# Antibody mutations at the strand surface of THEM4

An exposed isoleucine, set among lysines and glutamates, marks this site on acyl-coenzyme A thioesterase THEM4 from Carboxydothermus. The site lies mostly on strands, with aromatic side chains nearby and charged loops alongside.

Target sequence: MNEEEKSPNYCFACGKDNPYGLKLEFSYINDEAVAEFTARPEHQGYNGVMHGGLIATLLDEAMAQWLSFNGVRAVTAEMSIKFKKPVPIGVPLTVKGKMIYKKRKIYEMEGYVFGPEEQILAFAVAKFWQTEGEK

Starting antibody Fv: VH: EVQLVESGGDLVKPGGSLKLSCAASGFSISKFSSSWVRQTPDKRLEWVATIKKSGSKTYYPDSVKGRFTISRDNAKNTLYLQMSSLKSEDSAMYYCARRYGYYFQQLKYWGQGTLVTVSA VL: DIVMTQSPSSLTVTAGEKVTMSCTSSQSLYDKKLDDDVLTWYQQKPGQPPKVLIYWASERLSGVPDRFTGSGSGTDFTLTISSVQAEDLAVYYCQNQVNNQRTFGGGTKLELK

The two are predicted to dock like this:
Amino acid sequence: MNEEEKSPNYCFACGKDNPYGLKLEFSYINDEAVAEFTARPEHQGYNGVMHGGLIATLLDEAMAQWLSFNGVRAVTAEMSIKFKKPVPIGVPLTVKGKMIYKKRKIYEMEGYVFGPEEQILAFAVAKFWQTEGEK
Amino acid sequence: EVQLVESGGDLVKPGGSLKLSCAASGFSISKFSSSWVRQTPDKRLEWVATIKKSGSKTYYPDSVKGRFTISRDNAKNTLYLQMSSLKSEDSAMYYCARRYGYYFQQLKYWGQGTLVTVSA
Amino acid sequence: DIVMTQSPSSLTVTAGEKVTMSCTSSQSLYDKKLDDDVLTWYQQKPGQPPKVLIYWASERLSGVPDRFTGSGSGTDFTLTISSVQAEDLAVYYCQNQVNNQRTFGGGTKLELK
Repeated sequence: MNEEEKSPNYCFACGKDNPYGLKLEFSYINDEAVAEFTARPEHQGYNGVMHGGLIATLLDEAMAQWLSFNGVRAVTAEMSIKFKKPVPIGVPLTVKGKMIYKKRKIYEMEGYVFGPEEQILAFAVAKFWQTEGEK
Repeated sequence: EVQLVESGGDLVKPGGSLKLSCAASGFSISKFSSSWVRQTPDKRLEWVATIKKSGSKTYYPDSVKGRFTISRDNAKNTLYLQMSSLKSEDSAMYYCARRYGYYFQQLKYWGQGTLVTVSA
Repeated sequence: DIVMTQSPSSLTVTAGEKVTMSCTSSQSLYDKKLDDDVLTWYQQKPGQPPKVLIYWASERLSGVPDRFTGSGSGTDFTLTISSVQAEDLAVYYCQNQVNNQRTFGGGTKLELK
């Protein structure tokens, strides 16, 4: 992928042009991919609680964004998620992704959803496979 | 792959000094907290030092505080343990270890150790 | 320093039996941000460095057999092996990781007859 190619503007997680997307905006701070997010009522699963599949999307995107900031193109190969506490609708969240280690073309990643005062609401460990076209 | 290789263990007399090294590969030591843990001949595990990823915060148990100093050289990707005023109870296999991830505190990655013997 | 106390110091059992060992700490291991107890169980086989089994008191590390169960909270923790296998011969250690400390318990040696 060359630098002139736009990021997927229709990406559900980070795409700015997807009218139904989450529109996550990540920054790279202290070797972490970081985004703020507040879930809206249309993101709920059970009343007042964010859908578990959408929580997984936050985690996956955070880890993928770390790889993107570091010039690595990769796809998610597997993810193990723990839902520690309900993620309430309307509550400011911080979503973070970071690398645990790299071996050849495999990156092991960690991701987190934090509530107020840095309480961990959900976390994941995932393996990403680096695809062709690094840099 | 994360690898840790300790070196510098030796036979020293009580009151002596020794500096241990831990060469790291597969990650940058500036990105993770790292620790030294020793195993005494009776098989007890004893934590002896931690350095936070910033490099400026270090922690020690009371048994070695003031005598041991953990440090690192980011350019060489190497962790150190400076030991002074050594006592016979400091005799142990010394391991360096790294936590599993940034937010996972458990020590997942260990070296094979370097032996320190303090004997008259 | 937080003191970790394990009991018993050793166990001798027959393969297939249930094993329970305990770990107590001199102060609570609860972490408010994690909403969990920062306690790790390690297994160390002869000639090897320690290997993580359980983190945050009850979370099994990926690849650890489900016969290993961590439980407890606050200051009292338990590791249970529901049906001991021959390969479980090892010393088991608990470790606290609160207040920037990493102190270990004295270990429980598991022997098979």

Nothing here is measured at the bench: structures and binding effects alike are a model's predictions. Numbering is sequential along each chain, not by an antibody scheme. Antibody residues carry VH or VL, and all others belong to the target. Each round is compared with the parent sequence, the best design so far, which changes only where stated.

## Round 1: VH p.Phe32Leu

VH p.Phe32Leu is predicted to weaken binding. The CDR-H1 phenylalanine rests against target Ile100, whereas leucine finds no lasting partner, probably because it lacks the ring's reach.

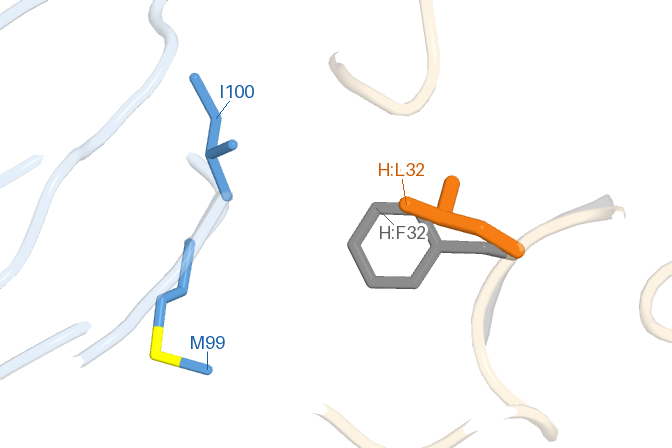
VH p.Phe32Leu, with the old side chain gray, the new one orange, and target Met99 and Ile100 blue. Dashes in these pictures mark polar contacts in a single prediction; the description keeps to bonds found in a majority of the models.

## Round 2: VH p.Phe32Leu and VL p.Tyr55Gly

With VH p.Phe32Leu and VL p.Tyr55Gly together, computed binding goes down sharply, and the complex cannot be placed reliably. The framework tyrosine only grazes target Phe123, so any added cost may reflect lost support for neighboring antibody loops.

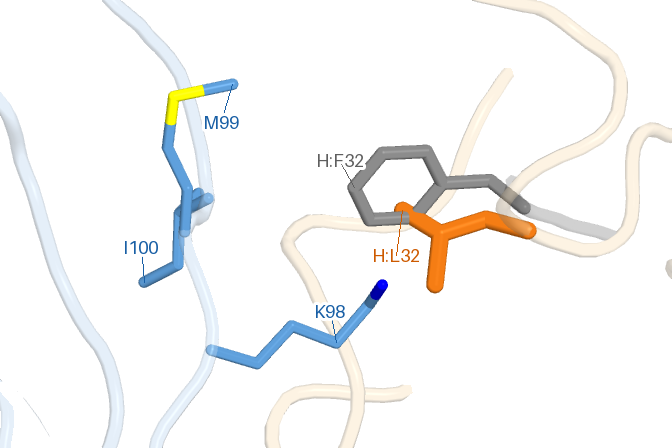
VH p.Phe32Leu, with the variant overlaid on the parent's pose, near target Lys98, Met99 and Ile100.

## Round 3: VH p.Tyr103Lys

VH p.Tyr103Lys leaves computed binding about level. This CDR-H3 position loses its hydrogen bond to target Glu32, shifts a backbone bond from Glu110 to Tyr112, and adds Ile120 to its packing against Tyr112 and Phe114. Lysine's long hydrocarbon stem may stand in for the ring.

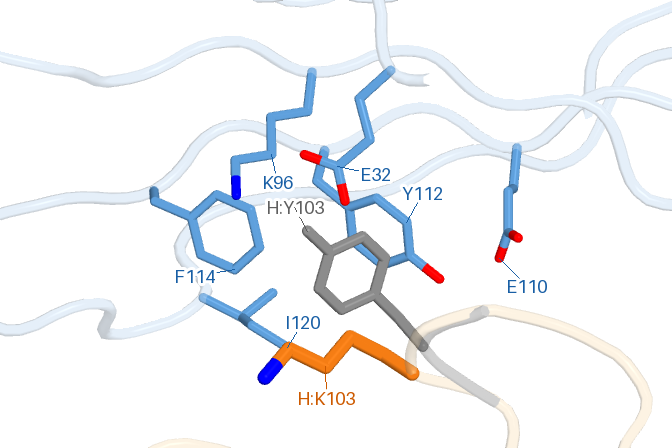
VH p.Tyr103Lys beside target Glu32, Tyr112, Phe114 and Ile120.

## Round 4: VH p.Tyr102Phe, p.Phe104Tyr and p.Tyr109Ala

The combination of VH p.Tyr102Phe, p.Phe104Tyr and p.Tyr109Ala is computed to be highly unfavorable. In the parent sequence, the first position meets target Lys98 and Glu110, the second Glu110, Phe123 and Val125, and the third Tyr101. Burying a new hydroxyl or uncovering Tyr101 could be costly, but no trustworthy pose emerges to distinguish them.

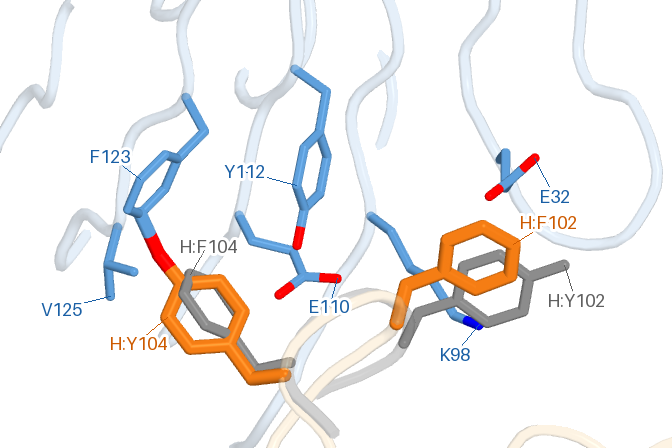
VH p.Phe104Tyr and p.Tyr102Phe near target Lys98, Glu110, Phe123 and Val125.

## Round 5: VH p.Tyr100Ile and VL p.Tyr55Asn

VH p.Tyr100Ile with VL p.Tyr55Asn is predicted to diminish binding greatly. The VH tyrosine lies against target Ile100 and hydrogen-bonds to Glu108, a bond isoleucine's side chain cannot make. The variant's placement is uncertain, and neither mutation can be blamed alone.

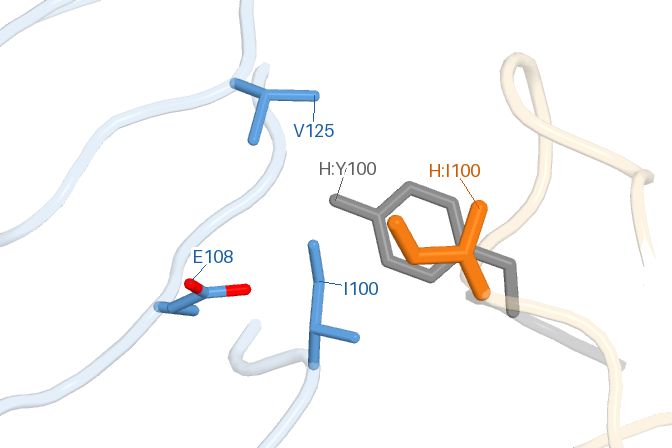
VH p.Tyr100Ile with target Ile100, Glu108 and Val125.

## Round 6: VH p.Tyr103Phe, VL p.Trp56Met and VL p.Glu59Gly

After VH p.Tyr103Phe, VL p.Trp56Met and VL p.Glu59Gly, computed binding goes down steeply. They remove, respectively, a hydroxyl bonded to target Glu32, a ring against Phe123 and a salt bridge to Lys82. The losses may compound, though there is no dependable structure to inspect.

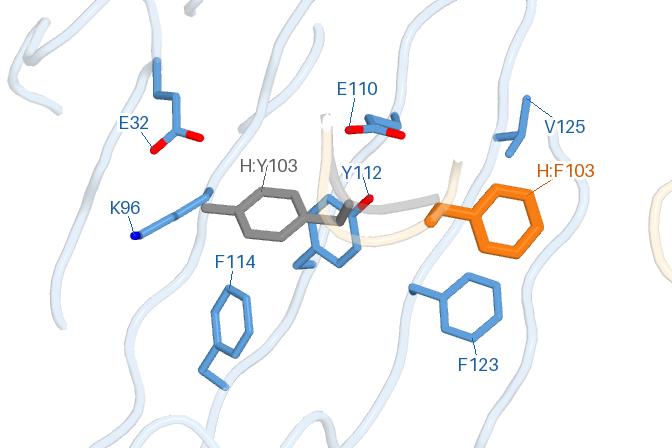
VH p.Tyr103Phe near target Glu32, Glu110, Tyr112 and Phe114.

## Round 7: VH p.Lys31Ser and p.Tyr102Thr

VH p.Lys31Ser and p.Tyr102Thr are predicted to strengthen binding, and both enter the parent sequence. In CDR-H1, serine replaces a salt bridge to target Asp31 with a hydrogen bond and adds a backbone bond to Lys98. Threonine keeps the backbone bond to Glu110 while its hydroxyl engages both Lys98 and Glu110. Small polar groups appear to suit this charged patch, although the credit belongs to the pair.

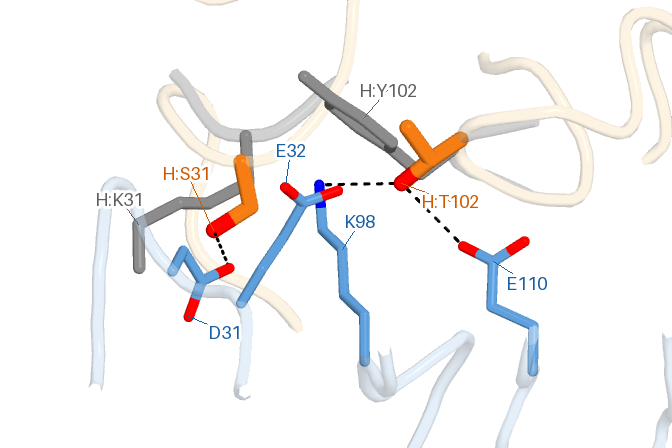
VH p.Tyr102Thr and p.Lys31Ser among target Asp31, Glu32, Lys98 and Glu110.

## Round 8: VL p.Leu34Ile

VL p.Leu34Ile is computed to be roughly neutral. Either CDR-L1 residue bonds to target Lys84 through its backbone, which plausibly makes side-chain branching unimportant.

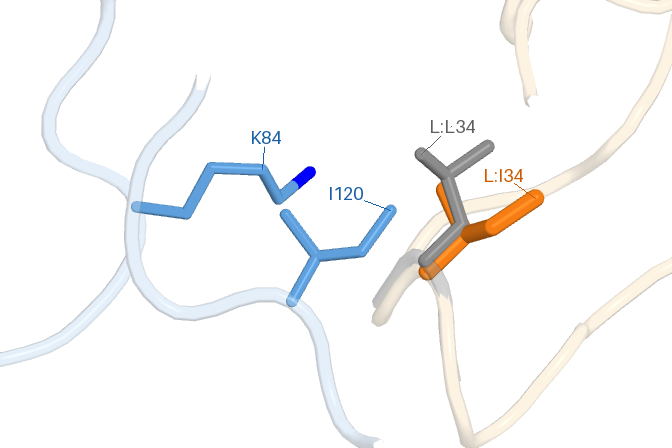
VL p.Leu34Ile beside target Lys84 and Ile120.

## Round 9: VH p.Ser54Gly

With VH p.Ser54Gly, predicted binding hardly moves. This CDR-H2 position has no persistent target contact before or after.

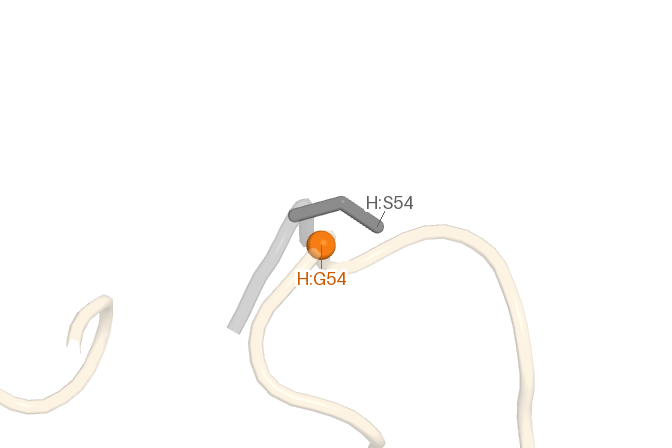
VH p.Ser54Gly, with no target residue near enough to draw.

## Round 10: VH p.Gly101Arg

VH p.Gly101Arg is computed to be unfavorable. Glycine merely brushes target Glu110, while arginine reaches Ile100 and Val125, and VH Tyr103 gains bonds to Glu32 and Lys96. However, VH Phe104 loses Val125. Crowding, or a charge against nonpolar side chains, may outweigh the gains.

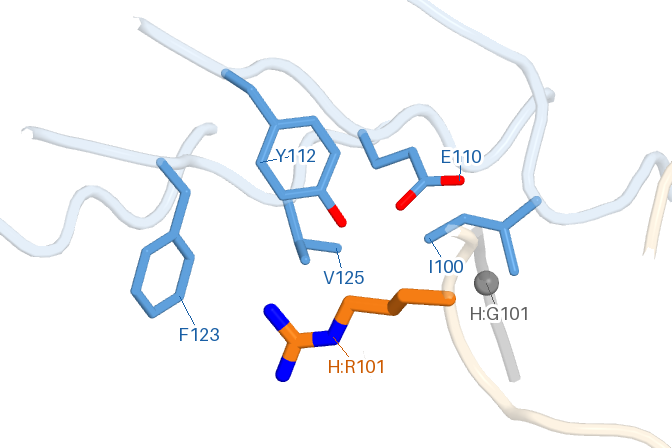
VH p.Gly101Arg near target Ile100, Glu110 and Val125.

## Round 11: VH p.Tyr100Lys

VH p.Tyr100Lys is predicted to diminish binding. Tyrosine covers target Ile100 and Glu108 and hydrogen-bonds to the latter, while lysine only skims them. An opposite charge near the glutamate seems a poor substitute for a fitted ring and hydroxyl.

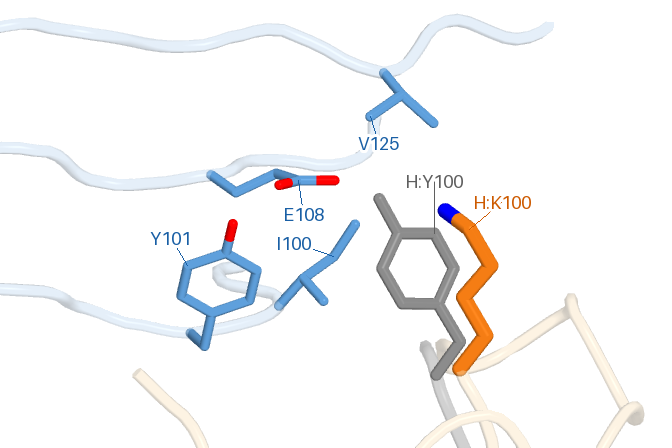
VH p.Tyr100Lys with target Ile100, Tyr101, Glu108 and Val125.

## Round 12: VH p.Phe104Leu

VH p.Phe104Leu is predicted to boost binding and is carried forward. Leucine retains target Phe123 but gives up close packing with Tyr112 and Val125. Meanwhile, VH Tyr109 gains Ile100, VL Trp56 gains Lys84, and a backbone bond to Lys102 passes from VH Glu1 to VH Gly26. The smaller side chain may let the surrounding interface settle closer.

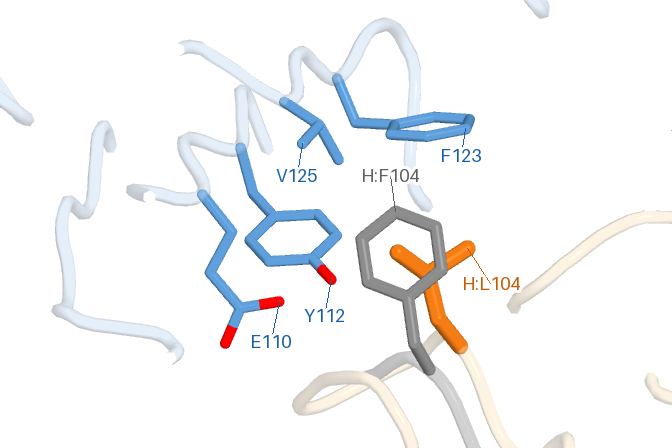
VH p.Phe104Leu beside target Glu110, Tyr112, Phe123 and Val125.

## Round 13: VL p.Trp56Phe

With VL p.Trp56Phe, computed binding goes down. The CDR-L2 tryptophan spans target Lys84 and Phe123, but phenylalanine keeps only Phe123, suggesting that the broader ring matters.

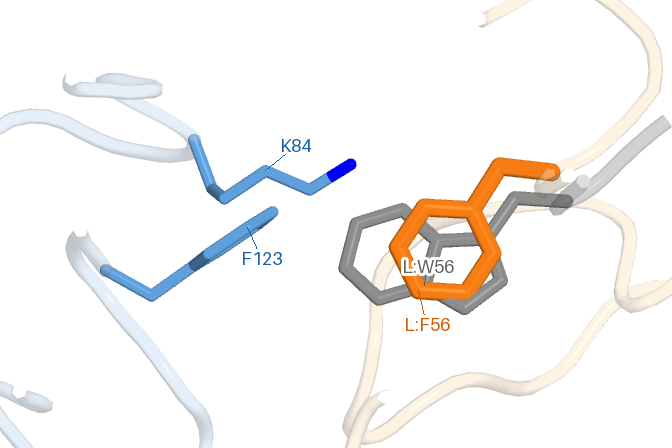
VL p.Trp56Phe next to target Lys84 and Phe123.

## Round 14: VH p.Gly26Asp, VH p.Arg98Phe and VL p.Asp35Ser

VH p.Gly26Asp, VH p.Arg98Phe and VL p.Asp35Ser are predicted to weaken binding severely. The VH positions lose hydrogen bonds to the target backbone at Lys102 and Ile100, and the VL serine touches Lys85 without the former salt bridge. Backbone bonds from VH Ser31 and VH Tyr103 also disappear, suggesting a wider loosening that cannot be assigned to one mutation.

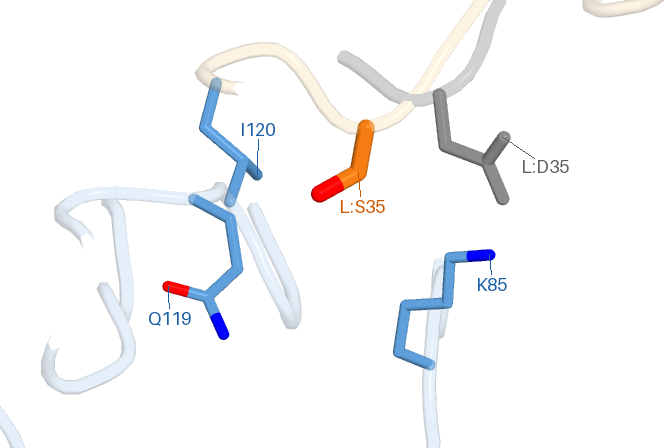
VL p.Asp35Ser near target Lys85, Gln119 and Ile120.

## Round 15: VH p.Lys53Gln, VL p.Leu34Ile and VL p.Asp35Val

With VH p.Lys53Gln, VL p.Leu34Ile and VL p.Asp35Val, computed binding goes up, and all three join the parent sequence. In CDR-H2, glutamine replaces a positive charge close to target Lys98 with a hydrogen bond to it. Valine forfeits the Lys85 salt bridge but nestles against Lys84, Lys85 and Gln119, taking over the backbone bond to Lys84 from its neighbor. That neighbor, now isoleucine, makes only glancing contact and is neutral alone in round 8, so charge relief and valine packing are the likelier contributors.

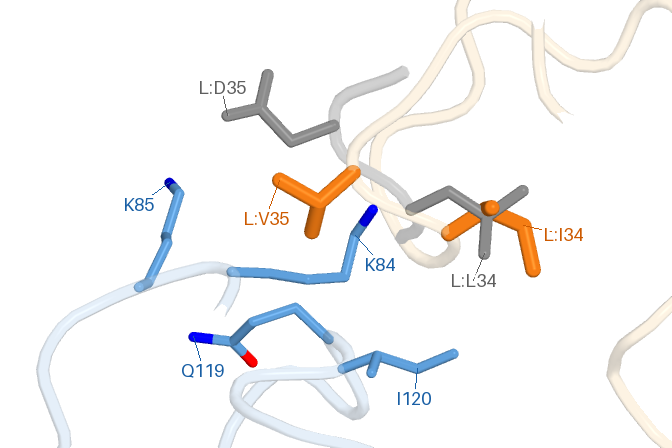
VL p.Asp35Val and p.Leu34Ile among target Lys84, Lys85, Gln119 and Ile120.

## Round 16: VL p.Leu29Ile and p.Glu59Asn

VL p.Leu29Ile and p.Glu59Asn leave predicted binding essentially unchanged. The first position has no steady partner either way. The second trades a salt bridge to target Lys82 for a hydrogen bond, so a neutral polar group may suffice.

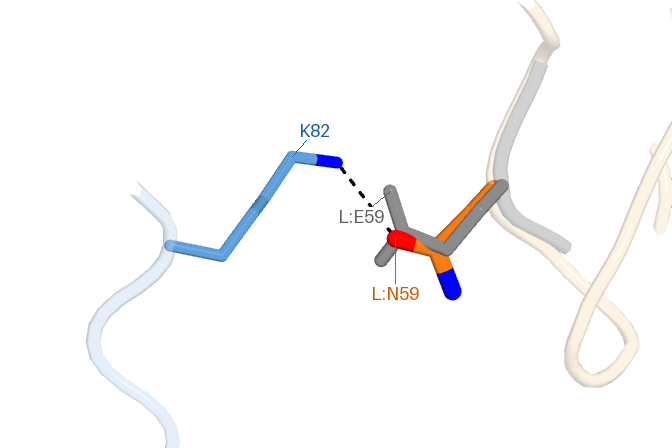
VL p.Glu59Asn beside target Lys82.

## Round 17: VH p.Tyr100Phe, p.Gly101Ser and p.Leu104Phe

Together, VH p.Tyr100Phe, p.Gly101Ser and p.Leu104Phe are computed to be strongly unfavorable. VH Phe100 keeps target Ile100 but loses Val125 and Glu108, including the hydrogen bond. Serine gains Ile100 packing and a bond to Glu110, while VH Phe104 presses on Phe123 and Val125. Reversing round 12 probably contributes, and the missing hydroxyl and a fuller loop may add to the cost.

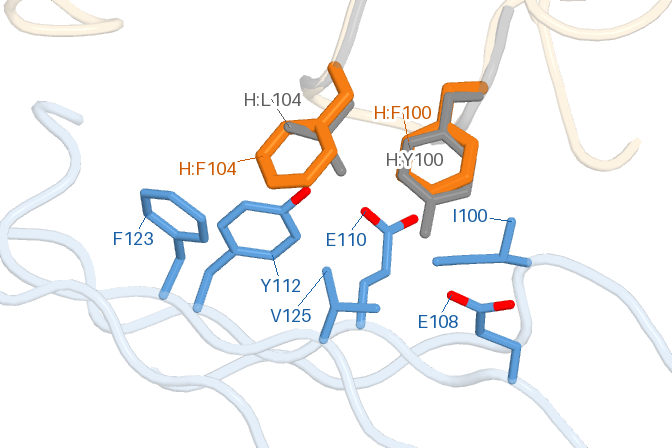
VH p.Leu104Phe and p.Tyr100Phe near target Ile100, Glu108, Phe123 and Val125.

## The resulting design

The best design comes from round 15 and is predicted to bind far more strongly than the start, with a confidently modelled interface. It carries VH p.Lys31Ser, p.Lys53Gln, p.Tyr102Thr and p.Phe104Leu, plus VL p.Leu34Ile and p.Asp35Val.

Final sequence: VH: EVQLVESGGDLVKPGGSLKLSCAASGFSISSFSSSWVRQTPDKRLEWVATIKQSGSKTYYPDSVKGRFTISRDNAKNTLYLQMSSLKSEDSAMYYCARRYGTYLQQLKYWGQGTLVTVSA VL: DIVMTQSPSSLTVTAGEKVTMSCTSSQSLYDKKIVDDVLTWYQQKPGQPPKVLIYWASERLSGVPDRFTGSGSGTDFTLTISSVQAEDLAVYYCQNQVNNQRTFGGGTKLELK

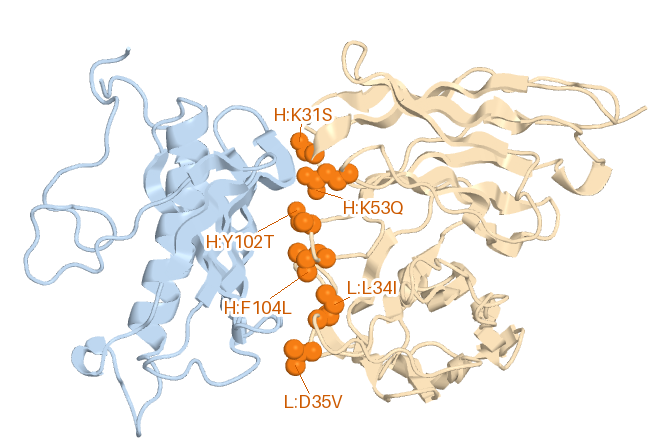
The whole final complex, with the target pale blue, the antibody pale orange and side chains that differ from the start as orange spheres.

## What this target wants

Around target Ile100, the predictions favor aromatic cover from VH Phe32 and VH Tyr100, whose hydroxyl reaches Glu108. Across Asp31, Lys98 and Glu110, they favor neutral hydrogen-bonding residues: VH Ser31, VH Gln53 and VH Thr102. Near Phe123, they prefer a modest leucine at VH 104 and a broad tryptophan at VL 56, with VL Val35 against the Lys84 and Lys85 loop.

The best model also keeps VH Arg98 bonded to the Ile100 backbone, and salt bridges from VL Lys33 to Glu118 and VL Asp36 to Lys84, though none is tested alone. Lysine at VH 103, glycine at VH 54 and asparagine at VL 59 appear tolerated.

The predictions argue against positive charge at VH 100 or VH 101 and against shrinking VH Phe32 or VL Trp56. Replacing VL Tyr55 also warrants caution, although that evidence comes only from combined mutations.